# A nanobody against Lacticaseibacillus single-stranded DNA-binding protein

This site on the single-stranded DNA-binding protein of Lacticaseibacillus posed a mixed chemical problem. Its strands exposed aromatic and aliphatic side chains among polar and charged ones, so a binder had to cover greasy surface without stranding groups that needed water or a hydrogen-bond partner.

Target sequence: MNNVNLIGRIATDVKTGNGVVSSLLAVHRIYHSQDGQDTDFIPLSVFGHQADNFEKMVKKGQMIGIDGSIKTSEYIDKSTGEKKYGWSVALSHFYLLDSGHHDASPKA

Starting binder, a 116-residue nanobody: EVQLVESGGGLVQPGRSLTLSCAASGFTFDNYLAGWYRQAPGKQRELVAAIYRILELYADSVKGRFTISRDNAKNSIYLQMNSLRPEDTALYYCAAKDQALGRRYWGQGTQVTVSS

Predicted starting complex, target first:
Amino acid sequence: MNNVNLIGRIATDVKTGNGVVSSLLAVHRIYHSQDGQDTDFIPLSVFGHQADNFEKMVKKGQMIGIDGSIKTSEYIDKSTGEKKYGWSVALSHFYLLDSGHHDASPKA
Amino acid sequence: EVQLVESGGGLVQPGRSLTLSCAASGFTFDNYLAGWYRQAPGKQRELVAAIYRILELYADSVKGRFTISRDNAKNSIYLQMNSLRPEDTALYYCAAKDQALGRRYWGQGTQVTVSS
């Protein structure tokens, strides 16, 4: 089972690159860390017709809920030749949670 | 060995501009959450700007004045700081976070002082 549920604020403009719509979701940690870091920036990847909806309806600073799955990828670090792993949340649905906004994500 | 080396700090008058640079060795910035933090005397270190792939984020206090960029050929990130204010005075740190392992690397910092 691969299921991710998050609530957070959109931290970047929504961008399209290589056919993928992406942003970072700022998710506040429940615990204070020793280094003063209290926010995780979660990469979101959106595909297909949900990508069109996300790009049109989602703006930086909005609070949203999402459900999706972890997607991993591999790449080679160009300076060291080492294999590295990347990840993002592949978004299935999103929900605008700010006052005055309607839920823009259609359910199946 | 991983290293981050900042440059470009200095003393400038309010309203002027500076460009900070950070060069990386021992890894490439491409797929790191990389950015700039600052710490003024007596204050906590705060995020100023960060870049991840094509995505950029900014602290509210610098939005519209500062621009982050990355040059993959030089394995460097930059912070263009325009319309500088006295409250921008701080030690500026380059940082990069490996998203998979969560490990963060820091530079030693470069001082920016804005005063008339």

All structures and binding outcomes here were computed, with no affinity measurements behind them. Residues are numbered sequentially along each chain, not by an antibody scheme.

In the starting model, binder CDR1 lay against target Y75 and D77 to S79, while CDR2 covered a patch including target T12, K15, L24 and F41. CDR3 reached target Q37, F41 and W87. Each variant was made by mutating the current lead, the best binder so far.

## CDR1 and the CDR2 patch

Scoring of N31G placed its predicted binding level with the starting design, which remained the current lead. Binder N31 had rested against target Y75, whereas glycine hardly reached it, and binder T28 lost its packing with target D77 and S79. The asparagine therefore seemed dispensable.

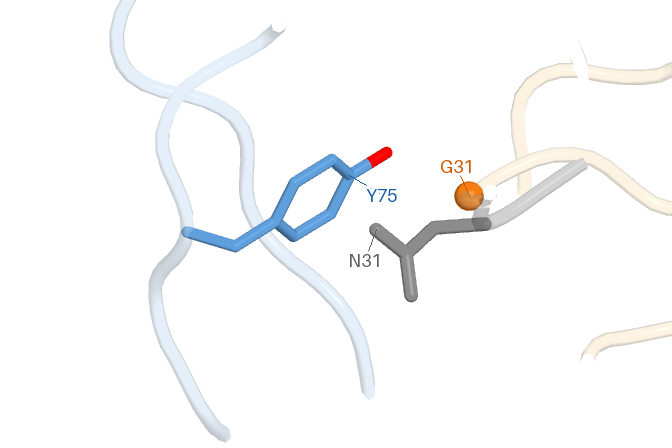
N31G beside target Y75, with the old side chain gray, the new one orange and target residues blue. Dashes in these pictures mark polar contacts in a single prediction; the text counts only contacts that most of the models share.

Per the model, L57I moved binding downward from the current lead. Binder L57 had covered target A11, T12 and F41. Isoleucine kept F41 but traded the other two for target L24, and binder R104 lost its hydrogen bond to target Q37. Branching nearer the backbone may have suited this surface less well.

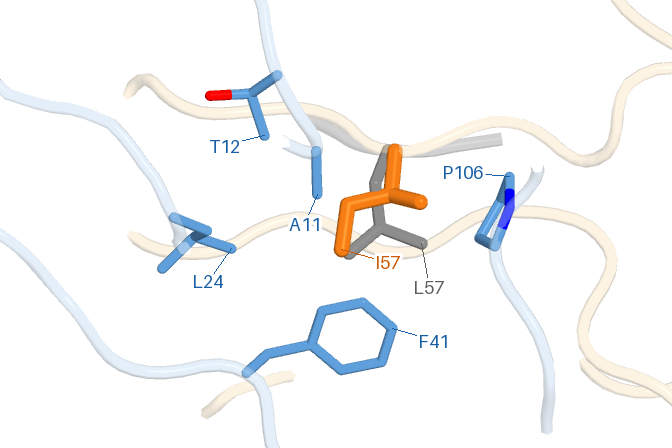
L57I with target A11, T12, L24 and F41.

The L55Y+E56L+L57Y+K97Q variant looked like a far worse binder than the current lead in the prediction. It replaced both leucines on the CDR2 patch, a peripheral glutamate, and a lysine near the like-charged target R29. No reliable pose emerged, so crowding by the tyrosines was only a possibility, and no single mutation could be blamed.

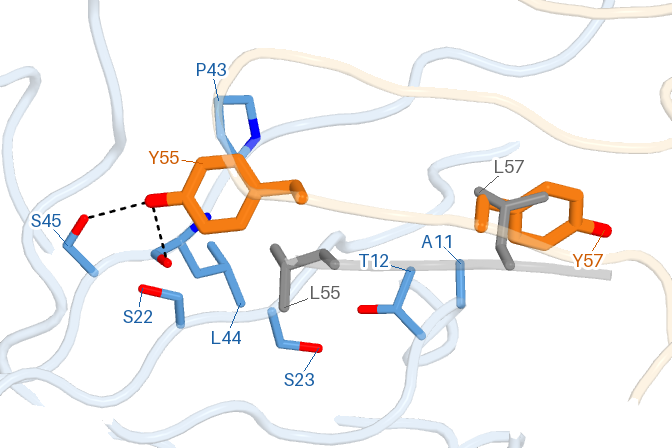
L55Y+L57Y with target A11, T12, S22, S23 and P43.

When D30E was introduced, predicted binding improved, and this variant became the current lead. Either acidic residue only grazed target K78. Nearby, binder T28 exchanged packing on target D77 and S79 for hydrogen bonds to the side chain and backbone of S79, while binder R104 lost its bond to target Q37. The benefit may have come indirectly, through the seating of CDR1.

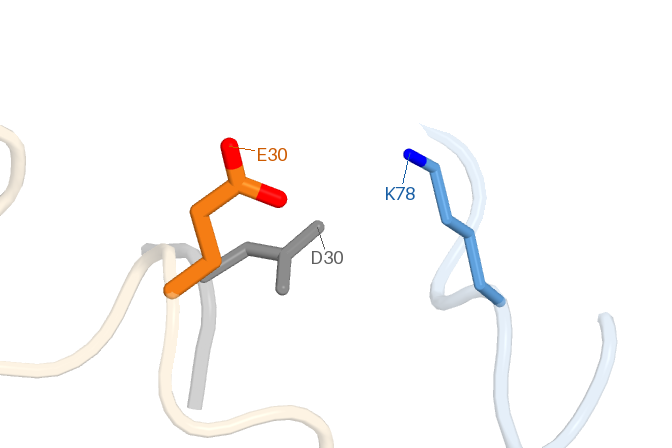
D30E beside target K78.

## The rim of the interface

Scoring of R53F put its predicted binding below the current lead. Neither arginine nor phenylalanine held a steady contact with the target from this CDR2 position, so the contacts did not explain the loss.

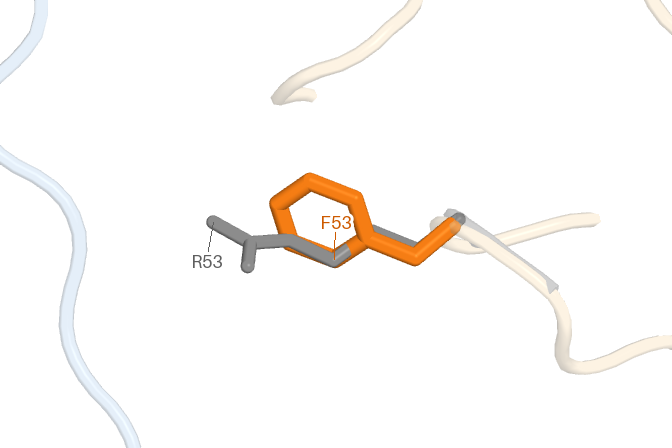
R53F, with no target residue close enough to be drawn.

Modelled binding moved neither up nor down after R104Y, and the current lead was kept. In that lead, binder R104 formed a salt bridge with target D35, whereas tyrosine leaned on target Q37. One interaction apparently made up for the other.

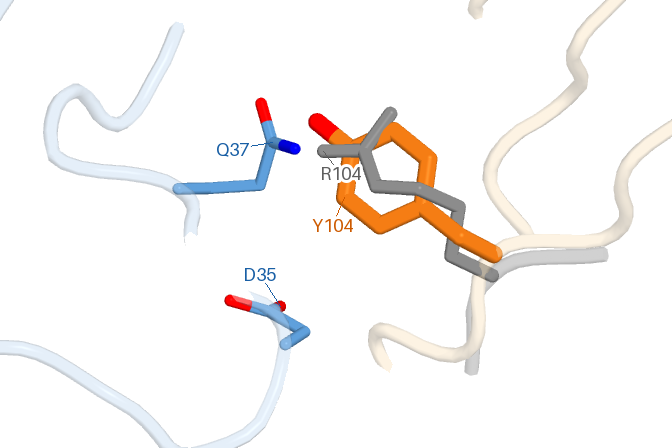
R104Y with target D35 and Q37.

## The strand face and the D77 to S79 segment

The L55M variant looked like a worse binder than the current lead in the model. Methionine touched the same target residues as leucine (T12, K15, S22, S23 and L24), and binder Y32 gained a hydrogen bond to target K84. These contacts offered no reason for the decline, although a more flexible side chain generally costs more to hold still.

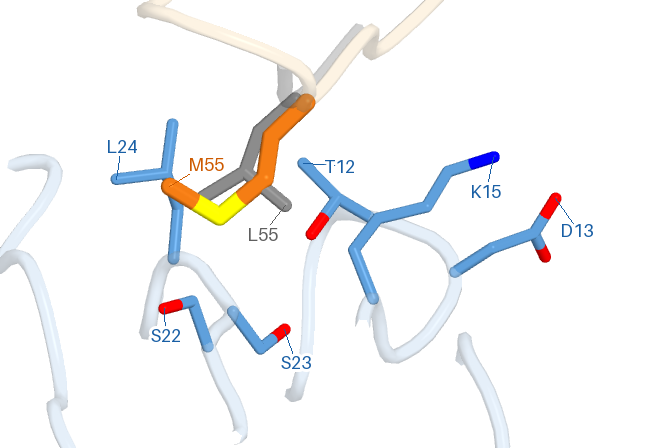
L55M among target T12, K15, S22, S23 and L24.

With T28I introduced, binding was predicted to weaken sharply. Binder T28 had hydrogen-bonded to target D77 and S79, whereas isoleucine merely lay against target K78 and S79. Losing the hydroxyl probably undid this polar network, including the bond from the binder's backbone.

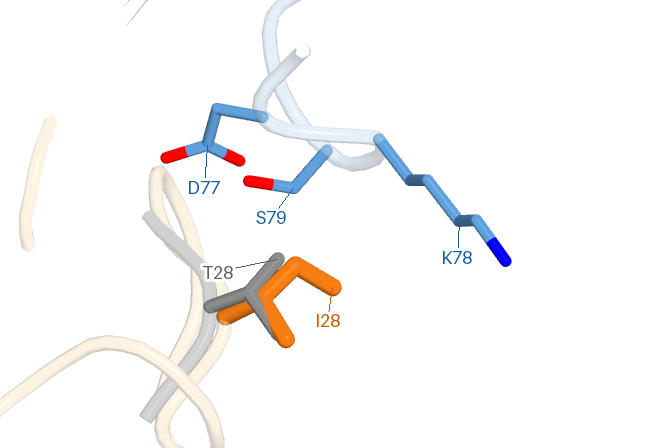
T28I with target D77, K78 and S79.

Scoring placed the predicted binding of L57W far below the current lead. Of leucine's target partners A11, T12 and F41, tryptophan retained only A11. Binder Y37 also lost its packing on target Q37, and binder K97 its salt bridge with target D40. The large ring may have fitted poorly enough to disturb distant contacts.

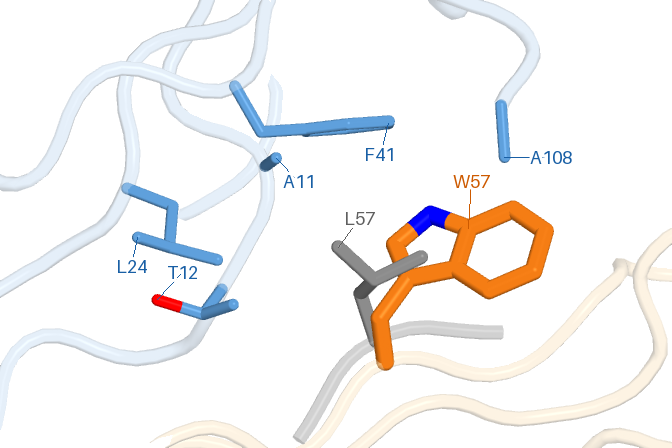
L57W with target A11, T12, L24 and F41.

Per the model, I54K lowered binding relative to the current lead. Binder I54 had nestled against target K15, which the new lysine scarcely touched. A lysine's hydrocarbon stem can support a nonpolar neighbour, but a second positive charge was probably unwelcome there.

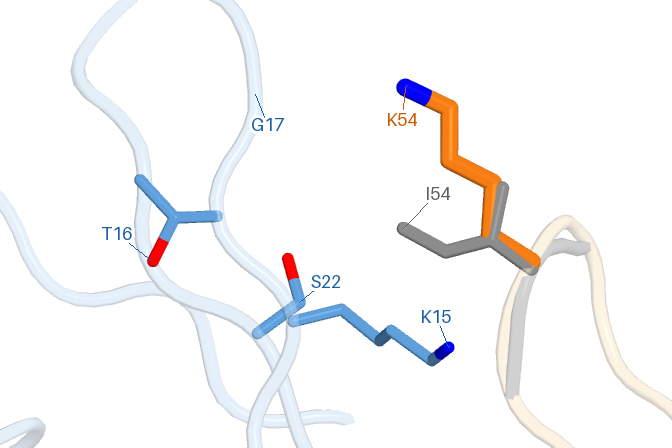
I54K near target K15, T16, G17 and S22.

The L55E variant came out as a far worse predicted binder than the current lead. Leucine had sat among target T12, K15 and S22 to L24, but the glutamate variant could not be placed with confidence. A plausible cause was the cost of stripping water from a carboxylate, even with target K15 nearby.

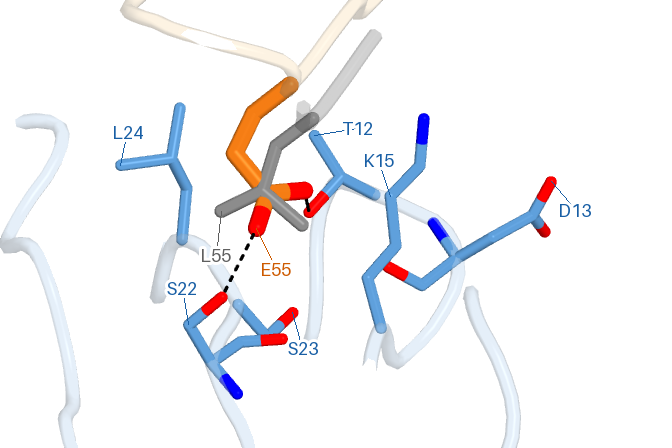
L55E with target T12, D13, K15 and S22 to L24.

Once T28S was introduced, computed binding improved, and the variant became the current lead, carrying D30E with it. Serine kept threonine's hydrogen bonds to target D77 and S79 and added one to the backbone of target K78. Binder Y32 and N75 also gained hydrogen bonds, to target K84 and S79 respectively. Dropping the methyl group while keeping the hydroxyl may have allowed a closer fit.

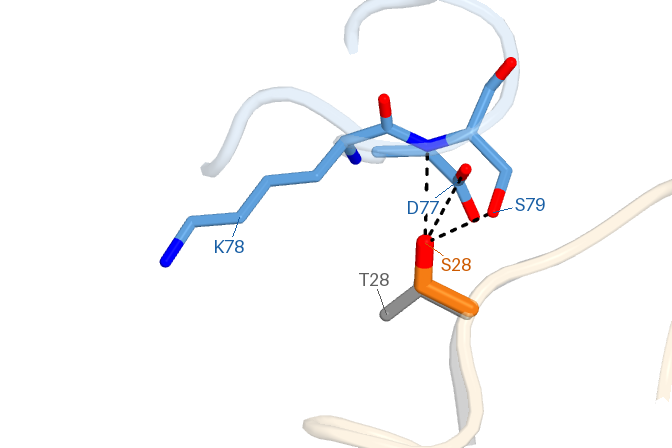
T28S with target D77, K78 and S79.

## Contacts across the CDR loops

Scoring of E30D+N31G+L57I+Q99L left its predicted binding far below the current lead. In that lead, binder E30 formed a salt bridge with target K78, which the shorter aspartate barely reached. Glycine gave up packing on target Y75, and isoleucine added target L24 to leucine's contacts. Binder L99 rested on target P43 and kept a backbone bond to target W87, but lost glutamine's bond to the target F41 backbone. The earlier single mutations made E30D and L57I likely contributors, though neither was isolated here.

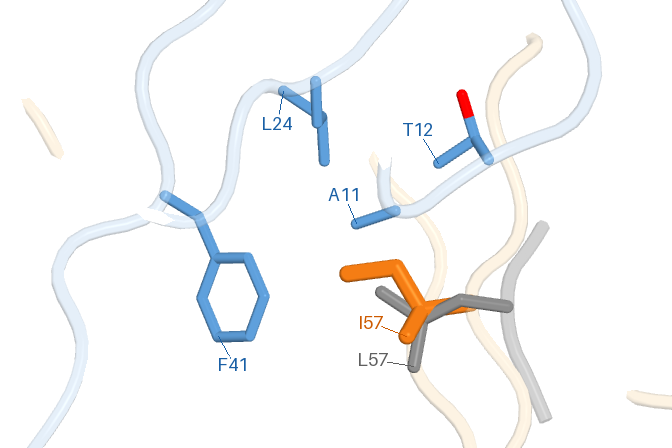
The L57I mutation of this variant, with target A11, T12, L24 and F41.

Modelled binding after I54N+L55I+E56Y+R104I fell far beneath the current lead. Binder positions 54 and 55 both stopped packing against target K15, while 56 and 104 stayed marginal. Binder Y52 lost its packing on target L24, as did binder L57 on target A11. New polar links, from binder Y58 and D60 to target K60 and from binder K63 to target D13, apparently failed to offset the looser CDR2 fit.

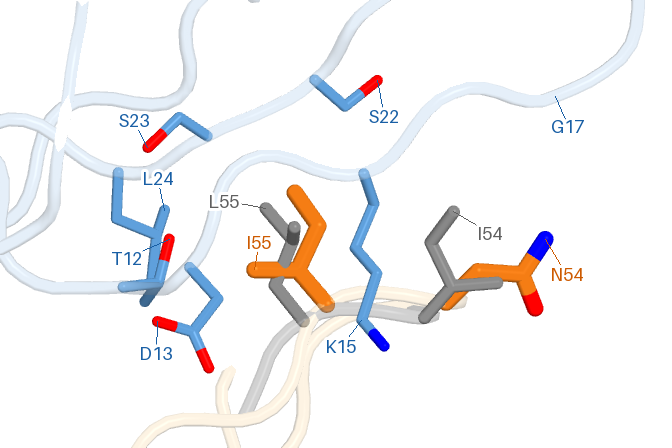
I54N+L55I with target T12, K15 and S22 to L24.

The S28R+L55V+L57Y+D98T variant looked far worse than the current lead in the prediction. It removed the hydroxyl facing target D77 and S79, both CDR2 leucines, and an aspartate that only brushed target K84. With no dependable pose and several simultaneous changes, the loss could not be apportioned.

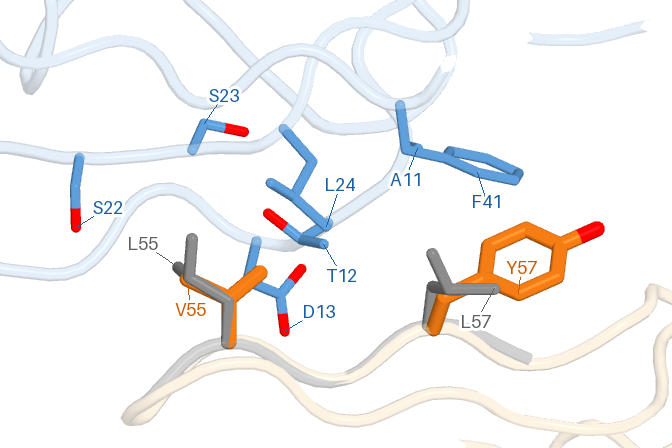
L55V+L57Y laid onto the earlier design's pose, with target A11, T12, L24 and F41.

When N31G+L55H+Q99M+R104T was introduced, predicted binding improved, and all four mutations passed into the current lead. Binder H55 preserved leucine's packing and added hydrogen bonds to target T12 and S22. Binder T104 both packed against and hydrogen-bonded to target Q37, which arginine had only skimmed in the preceding lead. Binder M99 exchanged the bond to the target F41 backbone for contact with target P43, retaining its backbone bond to target W87. Glycine again barely reached target Y75.

Elsewhere, binder Y32 settled against target K84, binder R45 met target D35, and binder Q44 hydrogen-bonded to target H32. Adding polar bonds while preserving CDR2 packing plausibly helped, but no mutation could be credited alone.

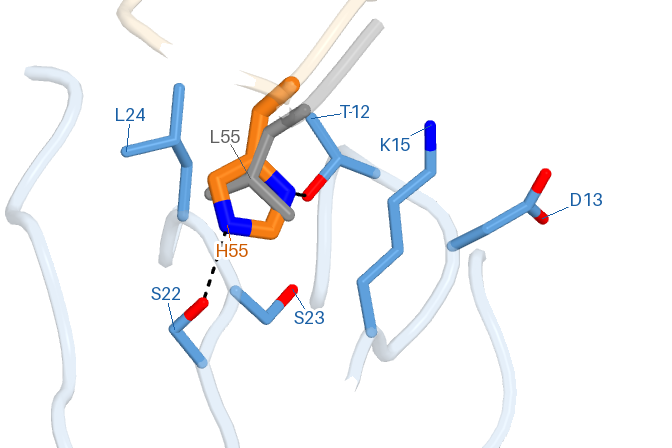
L55H among target T12, K15, S22, S23 and L24.

## The whole interface

The best design overall carried T28S+D30E+N31G+L55H+Q99M+R104T. It was predicted to bind far better than the start, with a confidently modelled interface.

Final sequence: EVQLVESGGGLVQPGRSLTLSCAASGFSFEGYLAGWYRQAPGKQRELVAAIYRIHELYADSVKGRFTISRDNAKNSIYLQMNSLRPEDTALYYCAAKDMALGRTYWGQGTQVTVSS

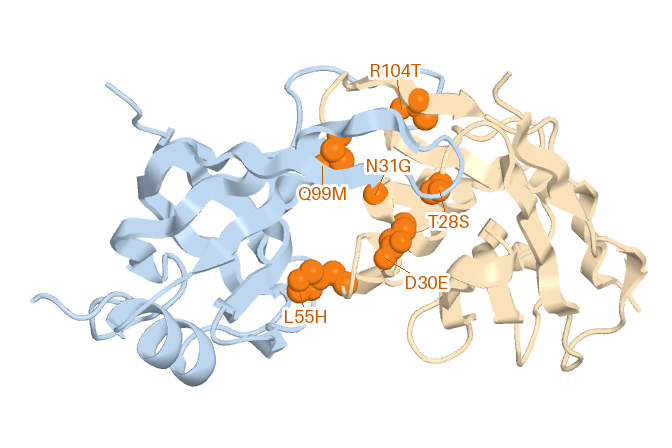
The final complex, with the target pale blue, the binder pale orange and side chains that differ from the start as orange spheres.

In CDR1, the predictions favored a small hydroxyl side chain at binder position 28, facing target D77 to S79, and glutamate at 30, within reach of target K78. On the strands, they favored isoleucine over lysine at binder 54 and leucine at 57, which shared target F41 with binder L33 and L47. Binder 55 was best served by leucine or, in combination, a histidine that packed equally widely and also formed hydrogen bonds. Binder 31 and 104 were more tolerant, while M99 and T104 were supported only as part of a group.

The predictions argued against a nonpolar residue at binder 28, phenylalanine at 53, positive charge at 54, glutamate or methionine at 55, and beta-branched or bulky aromatic side chains at 57. Overall, they favored keeping the close CDR2 fit on the strands and adding hydrogen bonds around it.